Mutating a minibinder against a ChsH2 zinc ribbon protein

The target, from a Chloroflexota ChsH2 rubredoxin-like zinc ribbon domain-containing protein: MNDDFVTAGVNLQFHYAAGAAASRFLCALRDEQKIFGARCPECRRVLAPARSFCPRCFVETNEWLEVGPGGTLSAFVAPPFAQLLEPALTLALIQLDGADTAFVHRLGEFDAPMLRRGLRVAPVFAASRQGHILDLAYFKPVEFDNAHSI

The starting minibinder, 91 residues long: GKKMLYKVVTPYGVFYMPNERLADLIAQYLGLGSDDAYYIPVEKEEEYEKAEEEASYEAQLKRLKESDLSPEAKNVIANLLYMYENGEIEF

A model of the two together, with the target as the first chain:
């Protein structure tokens, strides 16, 4: 109670007033290892991560749906800029399957020469999850063979 | 015509962005878990000149350095600003 209400007092208040989609998104990462988006009832875009309203139509969302879990790498930070950041971080923009917005997150488990736009990626979830974005630890490149797809 | 600018409202302050996709990504990252961050277009003329000055790459980096954001959040935002400034984000 105390930790939730003191630290989450502002978050909890926002949660009740505006934040149901964000809560659904973070709970799904924590409890289900799934990524959720929200559909805008007006423009029909699937907003990932899930949000309580569509920023283009300015209407509330009330339909949550799973996106991904795989996606396509649309951009990433390449050296030398990545080398200037501590800890070493490769930041990516990912187009999750079924989503209509870009998703920003870190990459892991990659060889730098293999990184290119269009590469398929999959999520890696933290073993211990606490209800925040790093419950999704990073995305990693995936390999195909004739029998598999992401 | 005037370029559309975007106002990103966050618990850490107001940021002005020169591009909708960049604004959305900043709001997405800073608003995770709470919907505390969002963006809207800058429509008021009295706000536009401030927004245009503050949307520059240099002004954004200054605001970021002076903000109460965590070191990791500053890293993420700095990377997004860099990607935009160097044409690495499609818009």
């Amino acid at each position: 109670m105390n930790d939730d209400f003191v630290t989450a007092g502002v978050n909890l208040q926002f949660h009740y007033a505006a934040g149901a989609a964000a809560s659904r998104f973070l709970c799904a990462l924590r409890d289900e290892q799934k990524i959720f988006g929200a559909r805008c009832p007006e423009c029909r875009r699937v907003l990932a991560p899930a949000r309580s309203f569509c920023p283009r139509c300015f209407v509330e969302t009330n339909e949550w749906l799973e996106v991904g879990p795989g996606g396509t790498l649309s951009a990433f930070v390449a050296p030398p800029f990545a080398q200037l950041l501590e800890p070493a971080l490769t930041l990516a923009l990912i187009q999750l399957d079924g989503a209509d917005t870009a998703f920003v997150h870190r990459l892991g488990e990659f060889d730098a020469p293999m990184l290119r736009r269009g590469l398929r990626v999959a999520p890696v979830f933290a073993a211990s999850r606490q209800g925040h974005i790093l419950d999704l630890a990073y995305f990693k490149p995936v390999e195909f063979d004739n029998a598999h797809s992401i | 015509g005037k370029k559309m600018l975007y106002k990103v409202v966050t618990p850490y302050g107001v940021f002005y962005m020169p591009n909708e996709r960049l604004a959305d990504l900043i709001a997405q990252y800073l608003g995770l878990g709470s919907d505390d961050a969002y963006y809207i277009p800058v429509e008021k003329e009295e706000e536009y000149e401030k927004a245009e000055e503050e949307a520059s790459y240099e002004a954004q980096l200054k605001r970021l350095k002076e903000s109460d954001l965590s070191p990791e959040a500053k890293n993420v935002i700095a990377n997004l600003l860099y990607m935009y400034e160097n044409g690495e984000i499609e818009f």

The site is largely hydrophobic, with several arginines around it. Binder helix 1 lies against target Pro49, Leu93, Ala102 and Ile133, while strand 3 meets the target loop carrying Phe53, Pro55 and Phe58. Binder helix 4 covers the target strand from Ala75 to Val77, along with Phe81 and Leu91. All structures and binding changes here are computed predictions, with nothing measured at the bench.

The first mutant combines D35L and L80Y. Binder Asp35, in a loop, hydrogen bonds to target Ser52, and Leu80 in helix 4 rests on target Leu91. Applied to the starting design, the pair yields a far looser predicted binder. It cannot be placed reliably on the target, so there are no contacts to explain the loss.

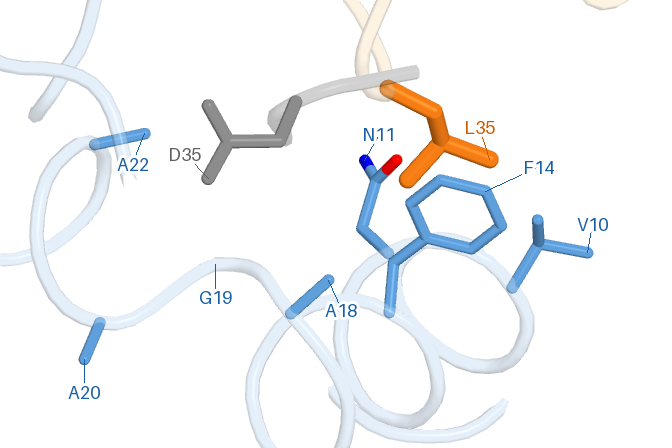
D35L, laid onto the earlier pose near target Phe14, Ala18 and Gly19, with the old side chain gray, the new one orange and target residues blue. These views use one predicted model apiece and draw its polar contacts as dashes; the text follows the consensus of the predictions, so the two can differ.

E20Q and L32M both alter helix 1, where Glu20 forms a salt bridge with target Arg56 and Leu32 touches target Pro49 and Ile133. If you make both, predicted binding stays put. The pose shifts, the bridge goes, and Met32 also reaches target Ala22 and Phe25. Either the effects cancel or neither matters much.

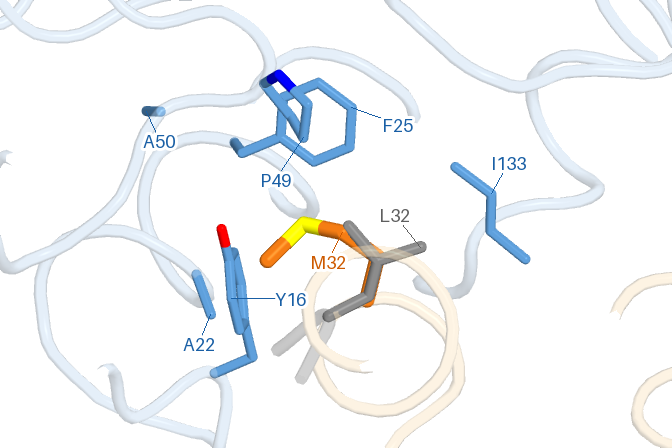
L32M among target Ala22, Phe25, Pro49 and Ile133.

L32V shortens that same leucine, while M83Y replaces a helix 4 methionine lying against target Ala75, Phe76, Val77 and Leu93. Introduced into the running best, still the starting design, they produce a large loss in predicted binding. No dependable pose emerges. Valine may reach too little or tyrosine may fit poorly, but the two cannot be separated.

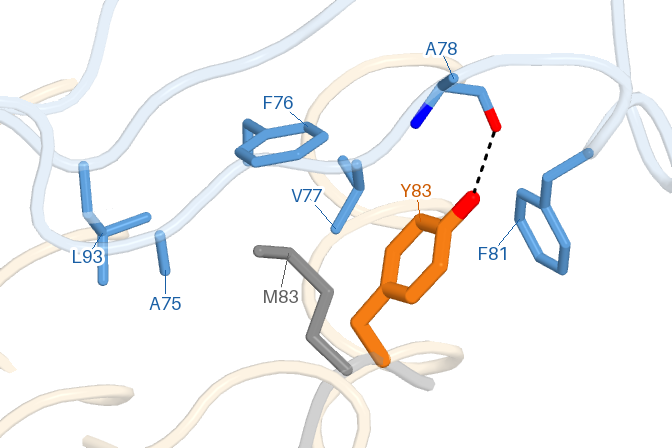
M83Y beside target Ala75, Phe76, Val77 and Leu93.

D35L returns with N75Y. Binder Asp35 bonds to target Ser52, and Asn75 in helix 4 touches target Leu85 and bonds to the backbone of target Glu86. The pair yields a binder predicted to match the running best. Leu35 finds no steady partner, while Tyr75 contacts target Leu89 and bonds to its backbone. Since D35L is tolerated here, L80Y is the likelier cause of the first mutant's loss.

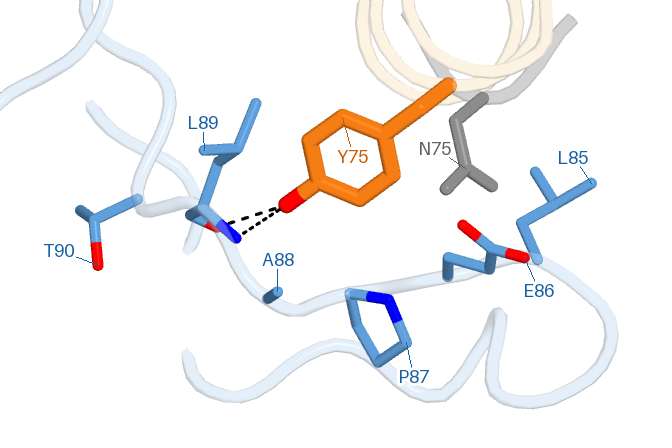
N75Y along the target loop from Leu85 to Leu89.

N79A trims a helix 4 asparagine that sits against target Val77 and Phe81. If you make this mutation, predicted binding goes up, and the mutant becomes the running best. Ala79 nestles against target Phe81 and Leu91. Alanine probably avoids the cost of burying a polar amide on a greasy surface, and it also favors a helix.

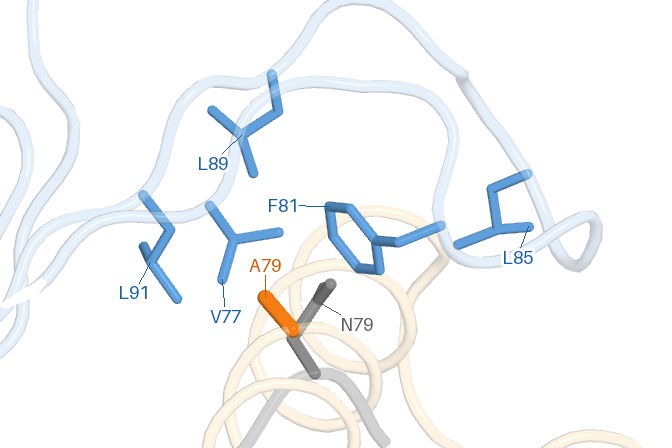
N79A facing target Val77, Phe81 and Leu91.

One turn along, Y82M replaces a tyrosine touching target Val77 and Phe81. Introduced into the running best, it produces no net change in predicted binding. Methionine keeps both partners, suggesting that nonpolar bulk is enough here without the ring or hydroxyl.

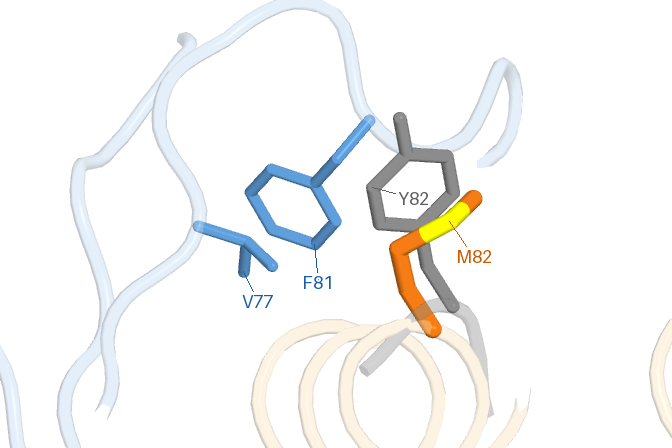
Y82M next to target Val77 and Phe81.

Q28E puts a charge in helix 1, where Gln28 leans on target Pro49 and hydrogen bonds to the target backbone at Ala102 and Val104. It yields a binder computed to be equivalent to the running best. Glu28 only grazes its neighbors and the hydrogen bonds disappear, so they seem to contribute little overall.

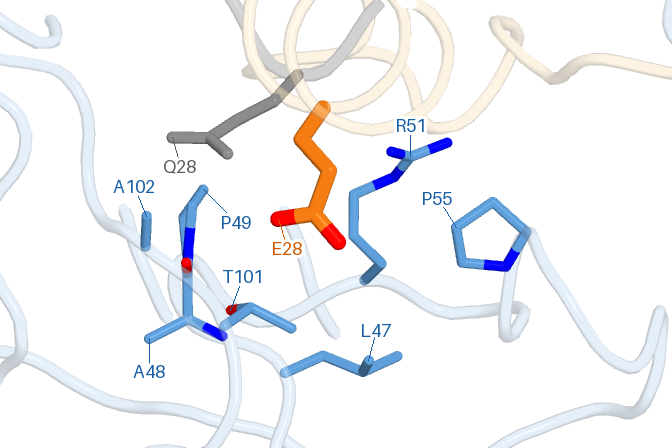
Q28E near target Ala48, Pro49, Arg51 and Ala102.

Y38E and A79V come together. Binder Tyr38, on strand 3, only brushes target Phe53, and Ala79 contacts target Phe81 and Leu91. If you make both, modelled binding holds level. In a shifted pose, Glu38 lies against target Phe53 and Val79 against target Pro79 and Leu91. Position 79 apparently accepts a slightly larger nonpolar group.

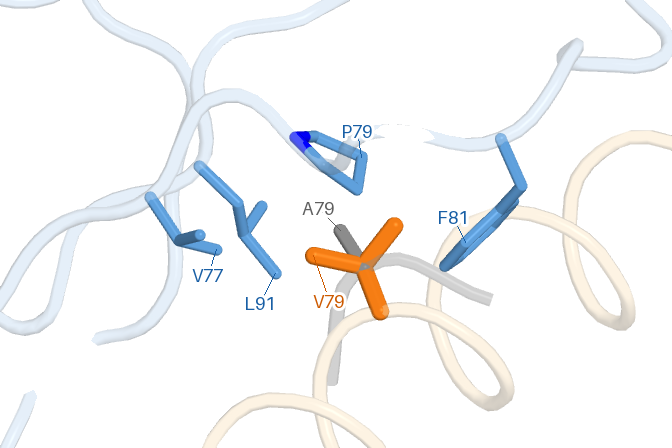
A79V among target Val77, Pro79, Phe81 and Leu91.

D24E and Q28M sit a turn apart on helix 1. Asp24 pairs with target Arg51, and Gln28 touches target Pro49 while making its backbone hydrogen bonds. Introduced into the running best, they produce a gain in predicted binding, and both are carried forward. Glu24 now bridges to target Arg45, and Met28 spreads across target Leu47, Ala48, Pro49 and Arg51. That arginine takes up binder Asp35 and the backbone of binder Ala37. Better packing and rearranged charge pairs could both contribute, so neither mutation gets sole credit.

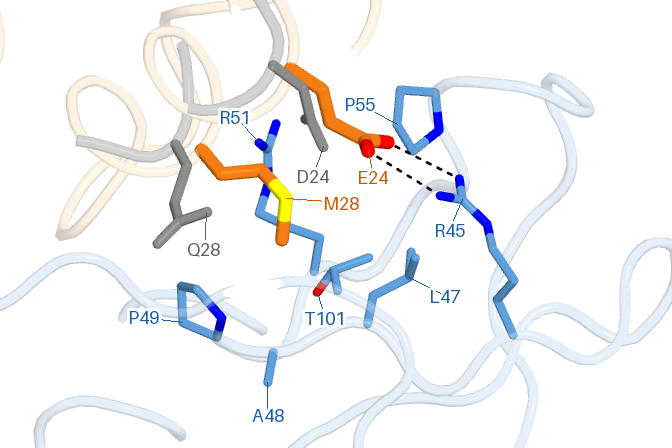
Q28M and D24E with target Arg45, Leu47, Pro49 and Arg51.

E24L and D35S remove the binder acids paired with target Arg45 and Arg51, respectively. Together they yield a much looser binder in the prediction. The pose moves, leaving Leu24 on target Pro55 and Ser35 hardly in contact, and binder Glu72 loses target Arg106 as well. The salt bridges probably help, as a group, to hold the binder in register.

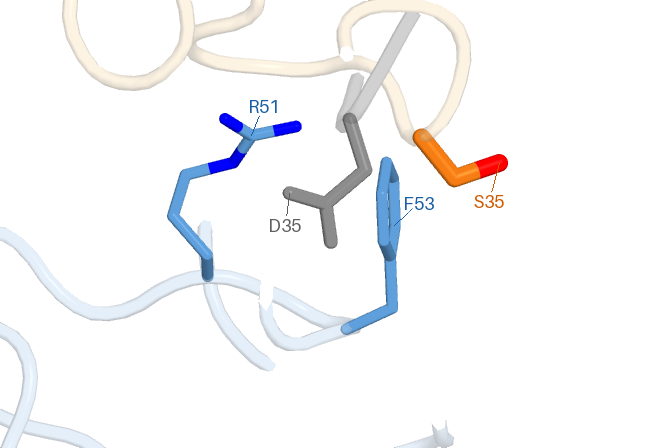
D35S near target Arg51 and Phe53, with the old binder laid onto the new pose.

K7I changes a strand 1 lysine that has no steady contact with the target. If you make it, predicted binding stays where it is. Ile7 finds no partner either. Elsewhere, a salt bridge from binder Glu90 to target Arg117 drops out at no evident cost.

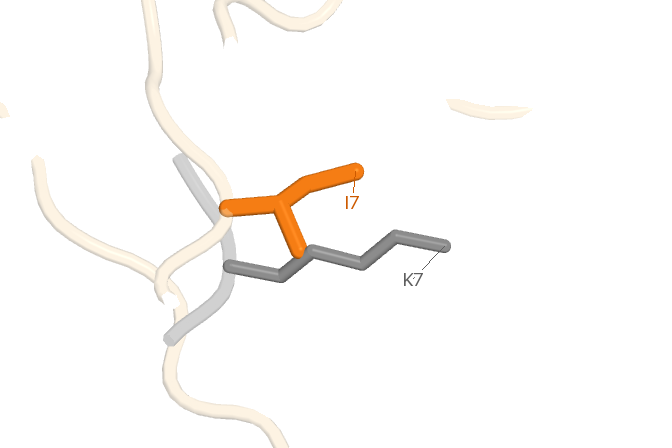
K7I, with no target residue close enough to be drawn.

G31E adds a side chain to helix 1, where Gly31 skims target Ala22, and E90Q neutralizes the loop glutamate paired with target Arg117. In the running best, they produce a large predicted loss in binding. Gln90 loses its partner. Glu31 bridges to target Arg51, while binder Asp35 loses that arginine and Met28 loses target Ala48. Because the Glu90 bridge has just proved dispensable in the model, I suspect the disturbance around Glu31, though it is not tested alone.

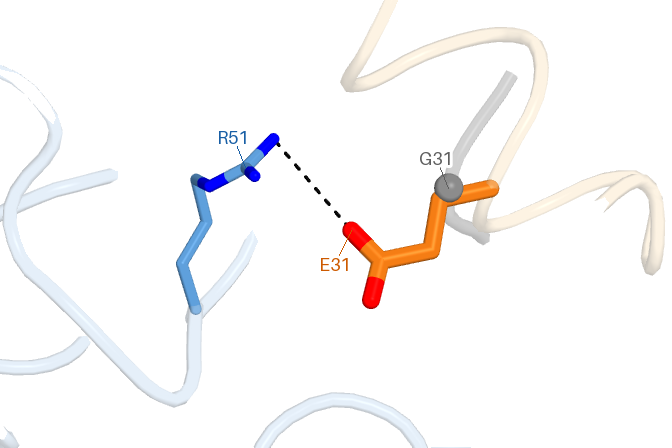
G31E beside target Arg51.

M28Q and A79N restore the starting residues where Met28 covers target Leu47 to Pro49 and Arg51, and Ala79 meets target Phe81 and Leu91. The pair yields a looser predicted binder. Gln28 makes only glancing contacts, without its original hydrogen bonds, and Asn79 sits on target Val77 and Leu91. This fits the earlier preference for Ala79, but leaves the share of Met28 unsettled.

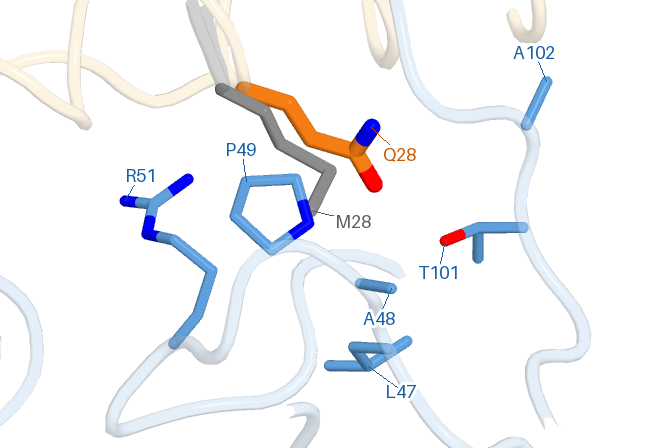
M28Q near target Leu47, Ala48, Pro49 and Arg51.

A79D places an acid at that same contact with target Phe81 and Leu91. If you make it, predicted binding falls steeply. Asp79 lies against target Val77, Ala82 and Leu91, none of which offers a countercharge. The likely penalty is stripping water from a carboxylate.

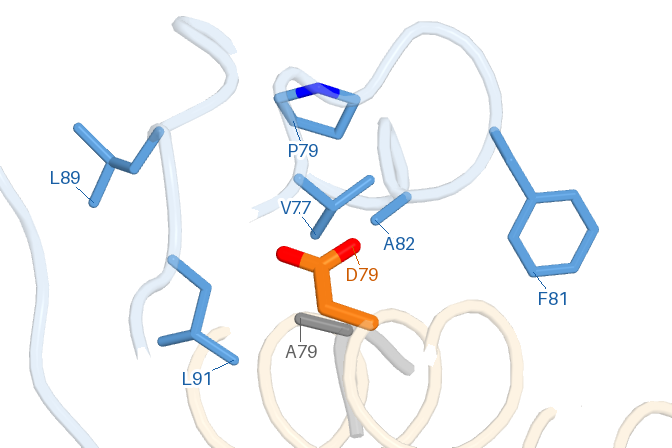
A79D among target Val77, Phe81, Ala82 and Leu91.

V9E alters a strand 1 valine with no lasting target contact. Introduced into the running best, it leaves computed binding essentially unchanged. Glu9 also stays out of the interface, and the bridge between binder Glu90 and target Arg117 again vanishes without apparent harm.

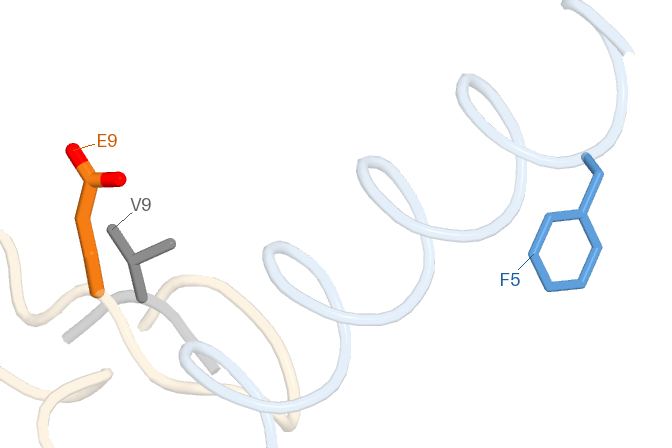
V9E with target Phe5.

D36N changes a loop aspartate that just grazes target His15, and M83Q replaces the methionine seated on target Ala75, Phe76, Val77, Ala92 and Leu93. They yield a binder predicted to be far looser. Asn36 has no steady contact. Gln83 bonds to the backbone of target Phe76 and touches Val77, but gives up the remaining packing, and binder Ala79 and Tyr82 lose contacts too. Lost hydrophobic burial at position 83 is the more plausible cause.

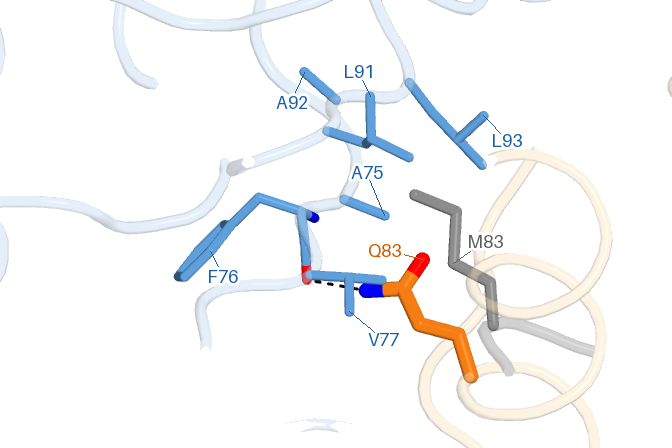
M83Q against target Ala75, Phe76, Val77 and Leu93.

K65E and E90K each reverse a charge. Binder Lys65, in helix 3, scarcely reaches target Leu84, and Glu90 pairs with target Arg117. If you make both, predicted binding goes up, and this becomes the running best. Glu65 has no steady partner, and Lys90 sits near target Arg117, which ought to repel it. Binder Leu25, Ala78 and Ala79 gain some packing while Val76 and Tyr82 lose some. The contacts do not explain this gain.

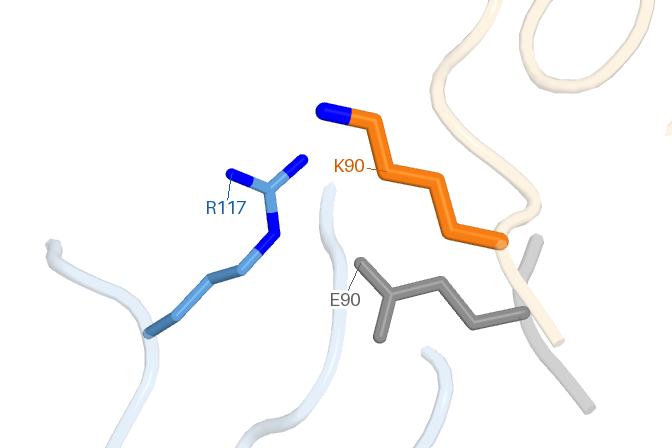
E90K beside target Arg117.

The best design overall carries D24E, Q28M, K65E, N79A and E90K, and is predicted to bind far better than the start: GKKMLYKVVTPYGVFYMPNERLAELIAMYLGLGSDDAYYIPVEKEEEYEKAEEEASYEAQLKRLEESDLSPEAKNVIAALLYMYENGEIKF

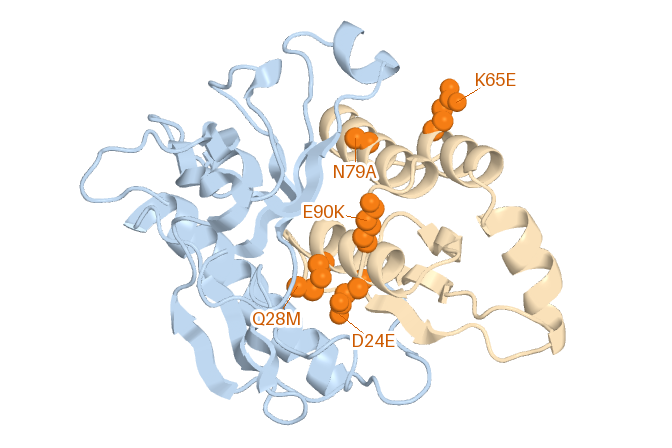
The whole final complex, with the target pale blue, the binder pale orange and the side chains that differ from the start as orange spheres.

The predictions favor a binder that lays a nonpolar face of helix 4 over target Val77, Leu91 and Leu93. The clearest evidence is at binder position 79, which wants a small nonpolar side chain: alanine beats asparagine, valine appears acceptable, and aspartate is strongly disfavored. Met83 and Leu80 look worth keeping, although that rests on double mutants, while position 82 takes tyrosine or methionine.

On helix 1, the favored combination is Met28 over target Leu47 to Pro49 with Glu24 reaching target Arg45, supported by loop residue Asp35 on target Arg51. Binder positions 7 and 9 tolerate the mutations tried, and an acid at 90 is unnecessary. The predictions argue against polar groups at binder position 79 and, less certainly, against glutamine at 83, tyrosine at 80 or 83, removing the acids at 24 and 35 together, and adding a competing acid at 31.